Client: What is the target?

Consultant: It is a DUF7344 domain-containing protein from Halorussus, possibly just one domain of it. The binder is a nanobody.

Client: Here are the sequences.

Target: MTEGTPAEENSAEVSVTFDLLANARRRGVLYAVKRDGAATVEELAERIAAWQAGAGAQQGEGDASPSPADVRTSLLHVHLPKLADAKVVDYDAHDGTVELAEAHDLDPYLRAAGESESPPSHLTRRTEPAD

Starting nanobody: QVQLVESGGGLVQAGGSLRLSCAASGRTTSVFVFGWFRQAPGKEREFVAAIRRRKDITYYADSVKGRFTISRDNAKNTVYLQMNSLKPEDTAVYYCAAKRYLRDDYDDPDEYNYWGQGTQVTVSS

The predicted pose of the binder on its target:
Amino acid sequence: MTEGTPAEENSAEVSVTFDLLANARRRGVLYAVKRDGAATVEELAERIAAWQAGAGAQQGEGDASPSPADVRTSLLHVHLPKLADAKVVDYDAHDGTVELAEAHDLDPYLRAAGESESPPSHLTRRTEPAD
Amino acid sequence: QVQLVESGGGLVQAGGSLRLSCAASGRTTSVFVFGWFRQAPGKEREFVAAIRRRKDITYYADSVKGRFTISRDNAKNTVYLQMNSLKPEDTAVYYCAAKRYLRDDYDDPDEYNYWGQGTQVTVSS
């Protein structure tokens, strides 16, 4: 991020922010991690899969609800790397854990998205540990 | 499925030192905070100290600050409590605990998901 730069650089930063928030699973990661400070990839996969199967994201294609395994695959290969590259989360692929980083620019937008979509209890309440 | 086993308790004279160990096994990457609690006869469990698994960030009860040091060795999945300048009021069963969430409630025993069996520490005057 470049401080003191022209409005063009600020506009590019806004575009990066909206790109990060454009995907429900990335928002799901951020909702969960902002609430708890950290989570395992397995925990995120289960909570996001539950969200997408139930109250928040039912889609009319094929009618197959995403499995935790499908969500996990997309988190590992697409979403967590993208969030980590943007320094919004600290993703440890070896450890299988995600921690909140200093995500300064996303808070107002994430809050607005949360108010609009009312994040379901699966993402904002503690669940029993994955054993 | 995290198992915690404490060791190192015993009898020590006031002013002495003792080091407790807590060996963690199982899915240890699913927990983010390790803590020590203690319980004297007829009292509630009280917070002693906590440490984050992935960072050297520690928390202490006021009653033990400056005397107790919590540390960890991630290669051995072991958490330690070095207790110096022990007093008779430190007499208790000491429990190791592990917490799934990284939130600030490090001193609330109800927030800890896994507990060891406890080890007795007795400080004689």
């Amino acid at each position: 991020m470049t401080e003191g730069t022209p409005a063009e650089e600020n506009s590019a930063e806004v575009s990066v922010t909206f790109d990060l928030l454009a995907n429900a699973r990335r928002r799901g990661v951020l909702y969960a991690v902002k609430r708890d400070g950290a989570a395992t990839v397995e925990e995120l996969a289960e909570r996001i899969a539950a969200w997408q199967a139930g109250a928040g994201a039912q889609q009319g294609e094929g009618d197959a609800s995403p499995s935790p395994a499908d969500v996990r695959t997309s988190l590992l290969h697409v979403h967590l790397p993208k969030l980590a590259d943007a320094k919004v989360v600290d993703y440890d692929a070896h450890d299988g854990t995600v921690e909140l980083a200093e995500a300064h620019d996303l808070d107002p937008y994430l809050r607005a998205a949360g108010e609009s979509e009312s994040p379901p209890s699966h993402l904002t309440r503690r669940t029993e540990p994955a054993d | 499925q995290v198992q915690l086993v404490e060791s190192g308790g015993g009898l020590v004279q006031a002013g002495g030192s003792l080091r407790l160990s807590c060996a963690a096994s199982g899915r240890t990457t699913s927990v983010f905070v390790f803590g020590w609690f203690r319980q004297a006869p007829g009292k509630e469990r009280e917070f002693v100290a906590a440490i984050r698994r992935r960072k050297d960030i520690t928390y202490y009860a006021d009653s033990v600050k400056g005397r107790f040091t919590i540390s960890r060795d991630n290669a051995k999945n072991t958490v330690y409590l070095q207790m110096n300048s022990l007093k008779p009021e430190d007499t208790a069963v000491y429990y190791c605990a592990a917490k799934r969430y990284l939130r600030d409630d490090y001193d609330d025993p109800d927030e800890y998901n896994y507990w060891g069996q406890g080890t007795q520490v007795t400080v004689s005057s």

Where is the site?

Consultant: It spans the target's helical residues K34 to D36, E42 and E43, strand residues A38 to T40, D90, D92, T97, E99 and L100, and loop residues G37, D95 and E102. Numbering runs sequentially along each chain, without an antibody scheme. Every structure and outcome here is a computed prediction, untested by experiment.

Client: What does R100V do, in the nanobody's CDR3?

Consultant: The predicted effect is negative. It replaces a long cation with a small hydrophobic branch, but neither design has a reliable placement on the target, so contacts cannot explain the result. The start remains the baseline, the best design so far.

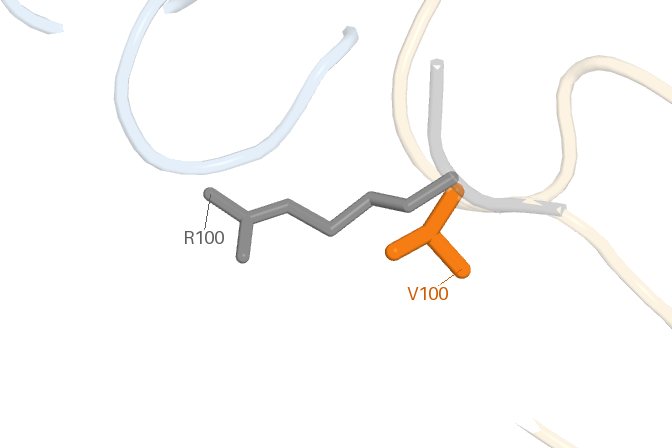
R100V, with the old binder laid onto the new pose and no target residue near enough to draw; close-ups show old side chains gray, new ones orange and target residues blue. These views use one predicted model apiece and draw its polar contacts as dashes; some don't hold up in repeat predictions, and the text doesn't count them.

Client: And L102Y, in the same loop?

Consultant: It also scores below the baseline and is dropped. The complex stays uncertain with either leucine or tyrosine, leaving no structural explanation.

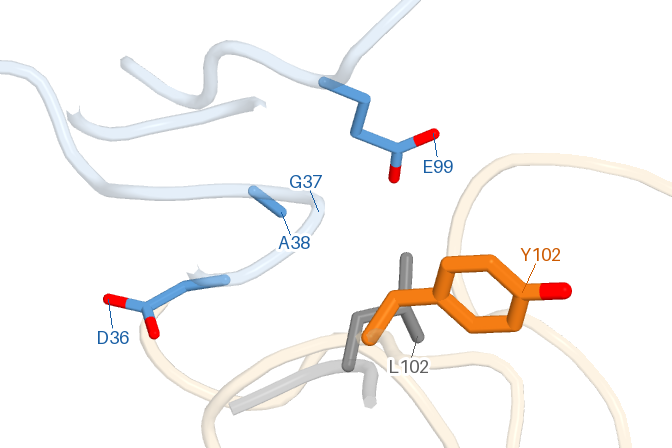
L102Y with target residues D36, G37, A38 and E99.

Client: What about Y101K?

Consultant: It is predicted to strengthen binding greatly and becomes the baseline. The nanobody now has a defined position, with K101 lying against the target's D36 and forming a salt bridge to it. Lysine supplies a positive charge that tyrosine lacks, which plausibly helps anchor CDR3 on this acidic surface.

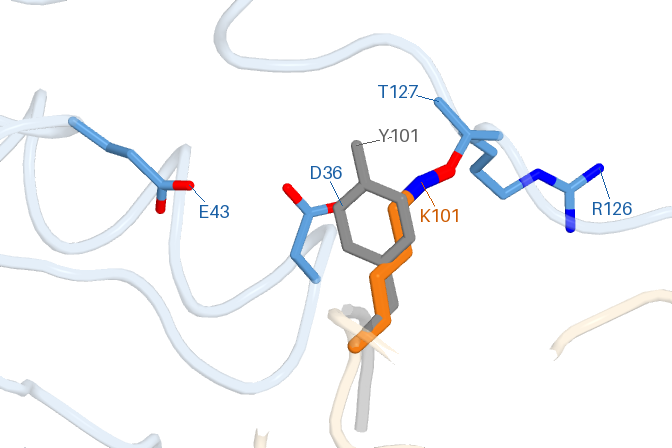
Y101K with target residues D36, E43, R126 and T127.

Client: How does T29P/R54K/L102T fare?

Consultant: It scores above the baseline, and all three changes carry forward. In CDR1, T29 only grazes the target's T40, D95 and T97, whereas P29 rests on D95. In CDR2, K54 keeps the arginine's salt bridges to target D92 and D95, gives up the one to E99, and lies against T97 instead of hydrogen bonding to it.

T102 retains a backbone hydrogen bond with target D36 but sheds leucine's contacts with G37, A38 and E99. Its neighbor R103 gains hydrogen bonds to the backbone of target K34 and D36. CDR3 may be seating better, though no single change can take the credit.

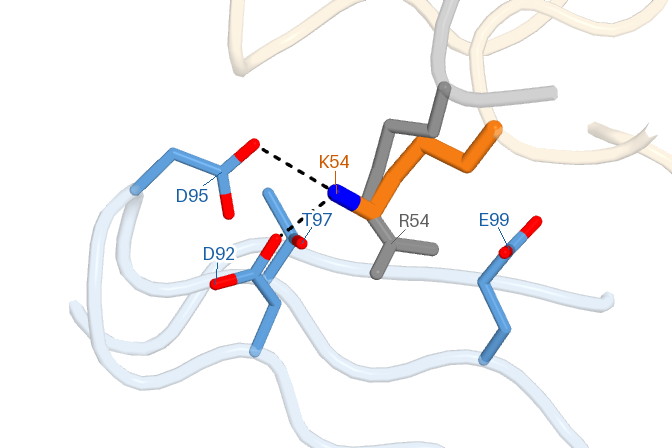
R54K with target residues D92, D95, T97 and E99.

Client: What happens with T102E?

Consultant: It is computed to be highly unfavorable, so threonine stays. Glutamate keeps the backbone bond to target D36 and touches G37, but brings a negative charge near the target's E99. The nanobody's F32 and R52 lose their contact and salt bridge, respectively, with E99. Repulsion probably disturbs that whole patch.

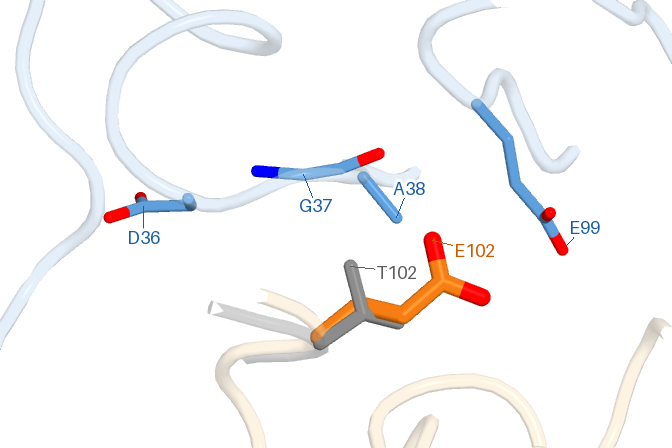
T102E with target residues D36, G37, A38 and E99.

Client: And K54H/R103W?

Consultant: This variant scores far below the baseline. H54, shorter and mostly neutral, touches only target E99, losing the salt bridges to D92 and D95. W103 spreads over target R35, D36, G37 and R126 and hydrogen bonds to the R35 backbone, but the bonds to K34 and D36 disappear. Losing positive charge is a plausible cause, although either change could be responsible.

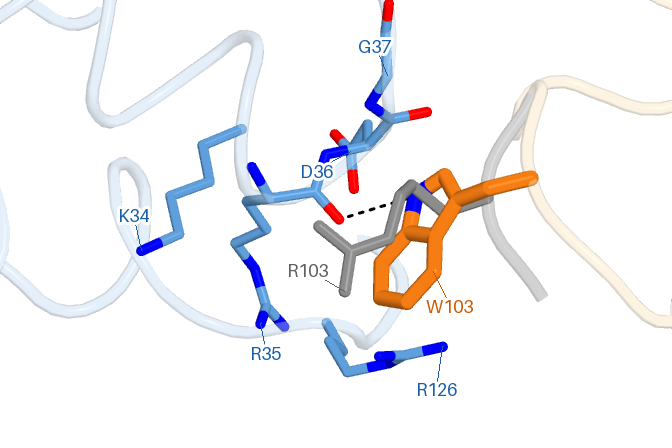
R103W with target residues K34, R35, D36, G37 and R126.

Client: What about R103K alone?

Consultant: It is predicted to be tolerated, with essentially no difference, and the baseline keeps arginine. Lysine preserves the hydrogen bonds to the backbone of target K34 and D36, while its side chain lies against R35 and D36 rather than D36 and G37. Either long, positive residue seems to serve.

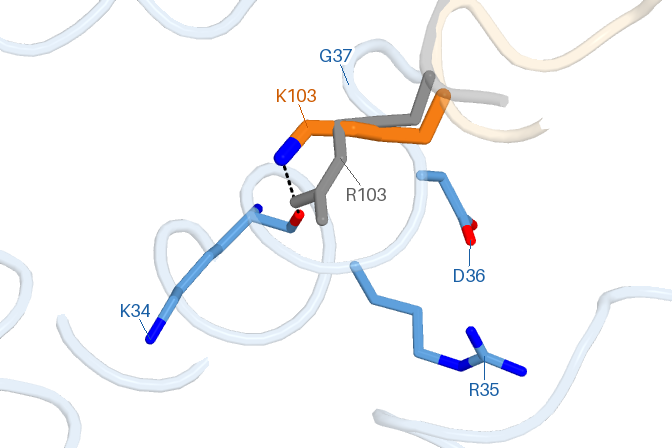
R103K with target residues K34, R35, D36 and G37.

Client: What does R27Y/K54R/T102L give?

Consultant: It is predicted to weaken binding and is set aside. Position 27 in CDR1 goes from brushing target E42 to brushing T40. R54 bridges to D95 and hydrogen bonds to T97, but loses D92. L102 regains contact with G37, A38 and E99, yet the nanobody's R53 loses its salt bridge to D95, and R103 its bonds to K34 and D36. This partly reverses the earlier gain, suggesting that those polar links matter more than leucine's extra contact.

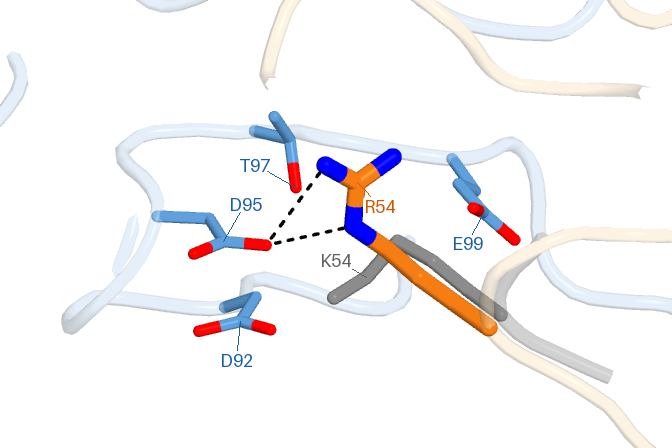
K54R with target residues D92, D95, T97 and E99.

Client: Next is P29D/T102N/R103Q.

Consultant: The predicted effect is strongly negative, and no dependable complex emerges. In the baseline, P29 sits on target D95, while T102 and R103 bond to the D36 backbone. Aspartate could be repelled by D95, and glutamine removes a positive charge, but the three changes cannot be separated.

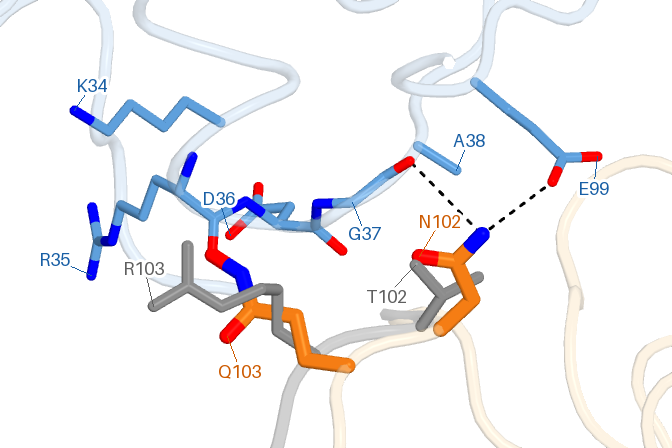
R103Q/T102N with target residues K34, R35, D36, G37, A38 and E99.

Client: How about F32M/K54R/K101V?

Consultant: It is predicted to be very damaging, leaving the nanobody's position uncertain. In the baseline, F32 of CDR1 covers target A38, A39, T97 and E99, K54 bridges to D92 and D95, and K101 touches D36 and T127, though near the like-charged R35. Earlier designs hold a pose with R54, so suspicion falls more on losing the aromatic ring or the lysine at 101.

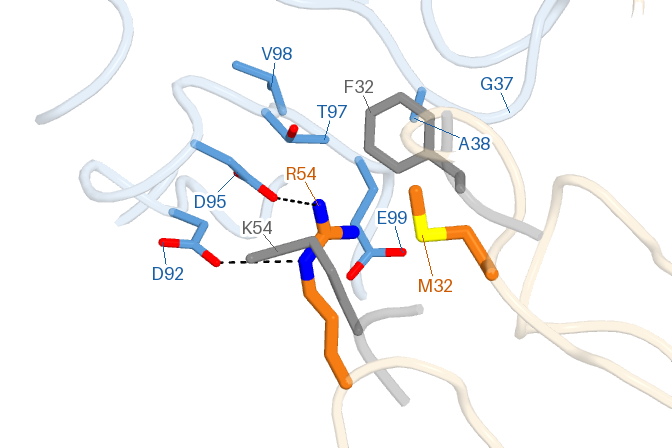
K54R/F32M with target residues G37, A38, D92, D95, T97, V98 and E99.

Client: And R100H/T102Y/R103G?

Consultant: It falls far below the baseline in the predictions, with no trustworthy pose. The changes remove R100, which forms a salt bridge with target E43, and R103, which lies along D36 and G37. They also put a large ring at 102, beside the backbone pairing with D36. Lost charge, added bulk and glycine's flexibility could each contribute.

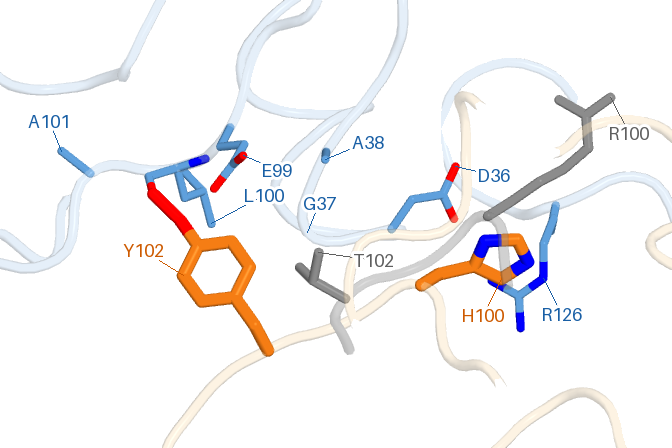
T102Y/R100H with target residues D36, G37, A38, E99, L100, A101 and R126.

Client: What of F32V/R103S/N113L?

Consultant: The computed result is very unfavorable, and the placement becomes unreliable. Valine probably cannot cover the target strand surface as F32 does, and serine lacks the reach and charge of R103 near target K34 and D36. N113, in CDR3, only skims target E128 and P129, so it seems a less likely cause.

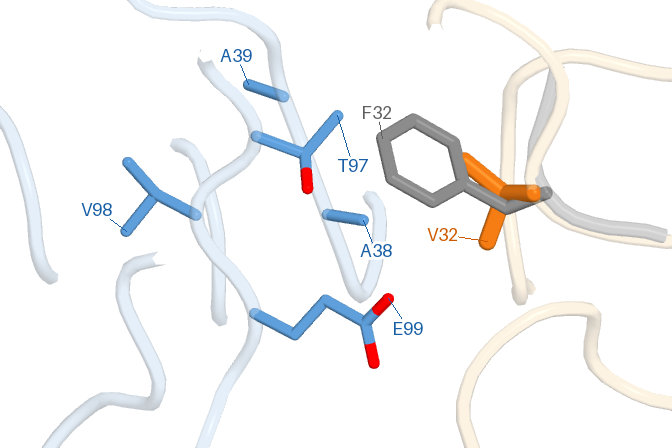
F32V with target residues A38, A39, T97, V98 and E99.

Client: What does R103K/D104G do?

Consultant: It is predicted to be advantageous and becomes the baseline. K103 keeps the backbone bond to target D36 and the contact with D36 and G37, though not the bond to K34. Since R103K alone is neutral, D104G appears to make the difference, at least alongside lysine. Neither D104 nor G104 touches the target consistently, so contacts do not explain it. Removing a negative charge near an acidic target may help, as may freeing the loop's backbone.

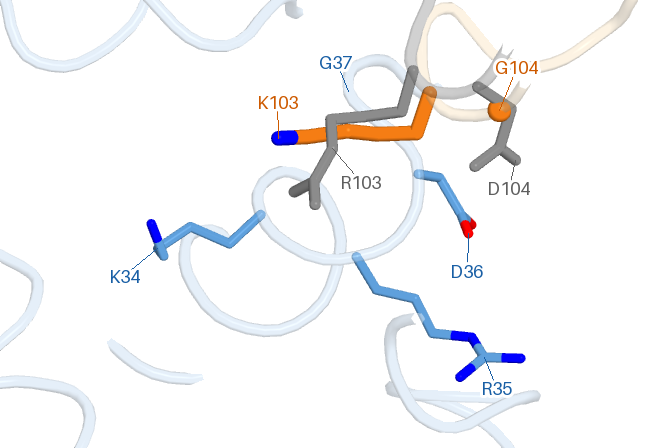
R103K/D104G with target residues K34, R35, D36 and G37.

Client: And P29L/S30L/K54F?

Consultant: The variant is predicted to weaken binding sharply, and its pose is unresolved. It replaces the proline on target D95, enlarges a serine that just reaches T40, and puts a hydrophobic ring where K54 pairs with D92 and D95. Phenylalanine cannot make those salt bridges, a likely cost, though the CDR1 changes may share the blame.

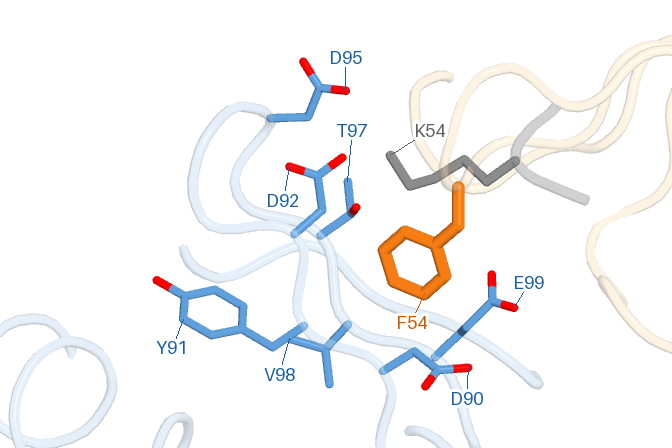
K54F with target residues D90, Y91, D92, D95, T97, V98 and E99.

Client: What about F32L by itself?

Consultant: Its predicted effect is severely negative, so phenylalanine stays. This change alone leaves the complex without a reliable arrangement. Leucine is still hydrophobic, which suggests that the surface formed by target A38, A39, T97 and E99 needs the breadth and flatness of the ring.

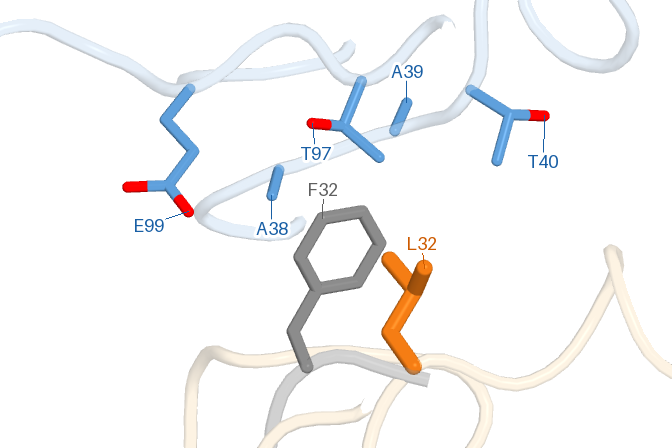
F32L with target residues A38, A39, T40, T97 and E99.

Client: And R27G/S30A/F32E?

Consultant: It scores far below the baseline, again without a settled pose. Glycine removes the side chain that now bridges to target E42, and alanine alters a marginal contact with T40. Glutamate trades the ring at 32 for a negative charge near target E99. That fits the result with F32L, although this variant does not isolate it.

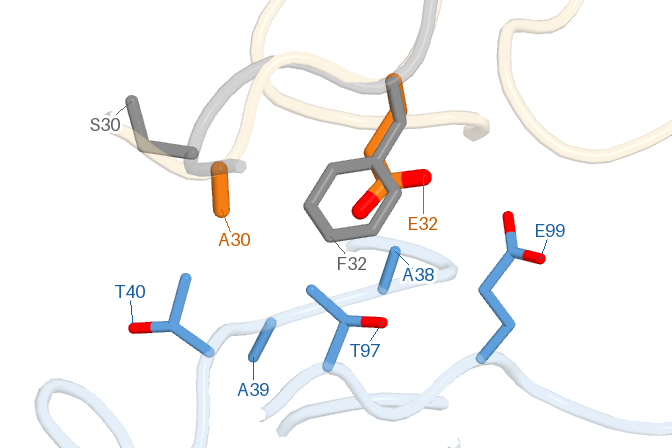
F32E/S30A, with the variant laid onto the earlier design's pose, beside target residues A38, A39, T40, T97 and E99.

Client: Which design is best overall?

Consultant: The one carrying T29P/R54K/Y101K/L102T/R103K/D104G. It scores far above the start, and its interface is predicted with confidence.

Final nanobody: QVQLVESGGGLVQAGGSLRLSCAASGRTPSVFVFGWFRQAPGKEREFVAAIRRKKDITYYADSVKGRFTISRDNAKNTVYLQMNSLKPEDTAVYYCAAKRKTKGDYDDPDEYNYWGQGTQVTVSS

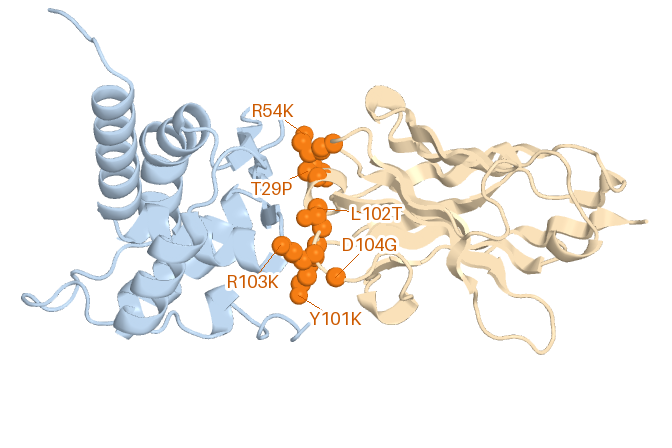
The final complex, with the target pale blue, the binder pale orange and side chains that differ from the start as orange spheres.

Client: So what does this target want from a binder?

Consultant: The predictions favor positive side chains around an aromatic contact. The nanobody's F32 covers target A38, A39, T97 and E99, and K101 pairs with D36; these have the clearest support from single changes. In CDR2, R52 meets target E99, R53 meets D95, K54 meets D92 and D95, and K55 meets D90. In CDR1, R27 reaches E42 and P29 rests on D95.

Along CDR3, where the backbone pairs with target D36, the predictions favor a small, neutral threonine at 102, lysine or arginine at 103, and glycine over aspartate at 104. They argue against acidic residues near the target's E99 and against replacing the ring at 32. Removing the positive charge at 54 or 103 also looks costly, although that evidence comes only from combined changes.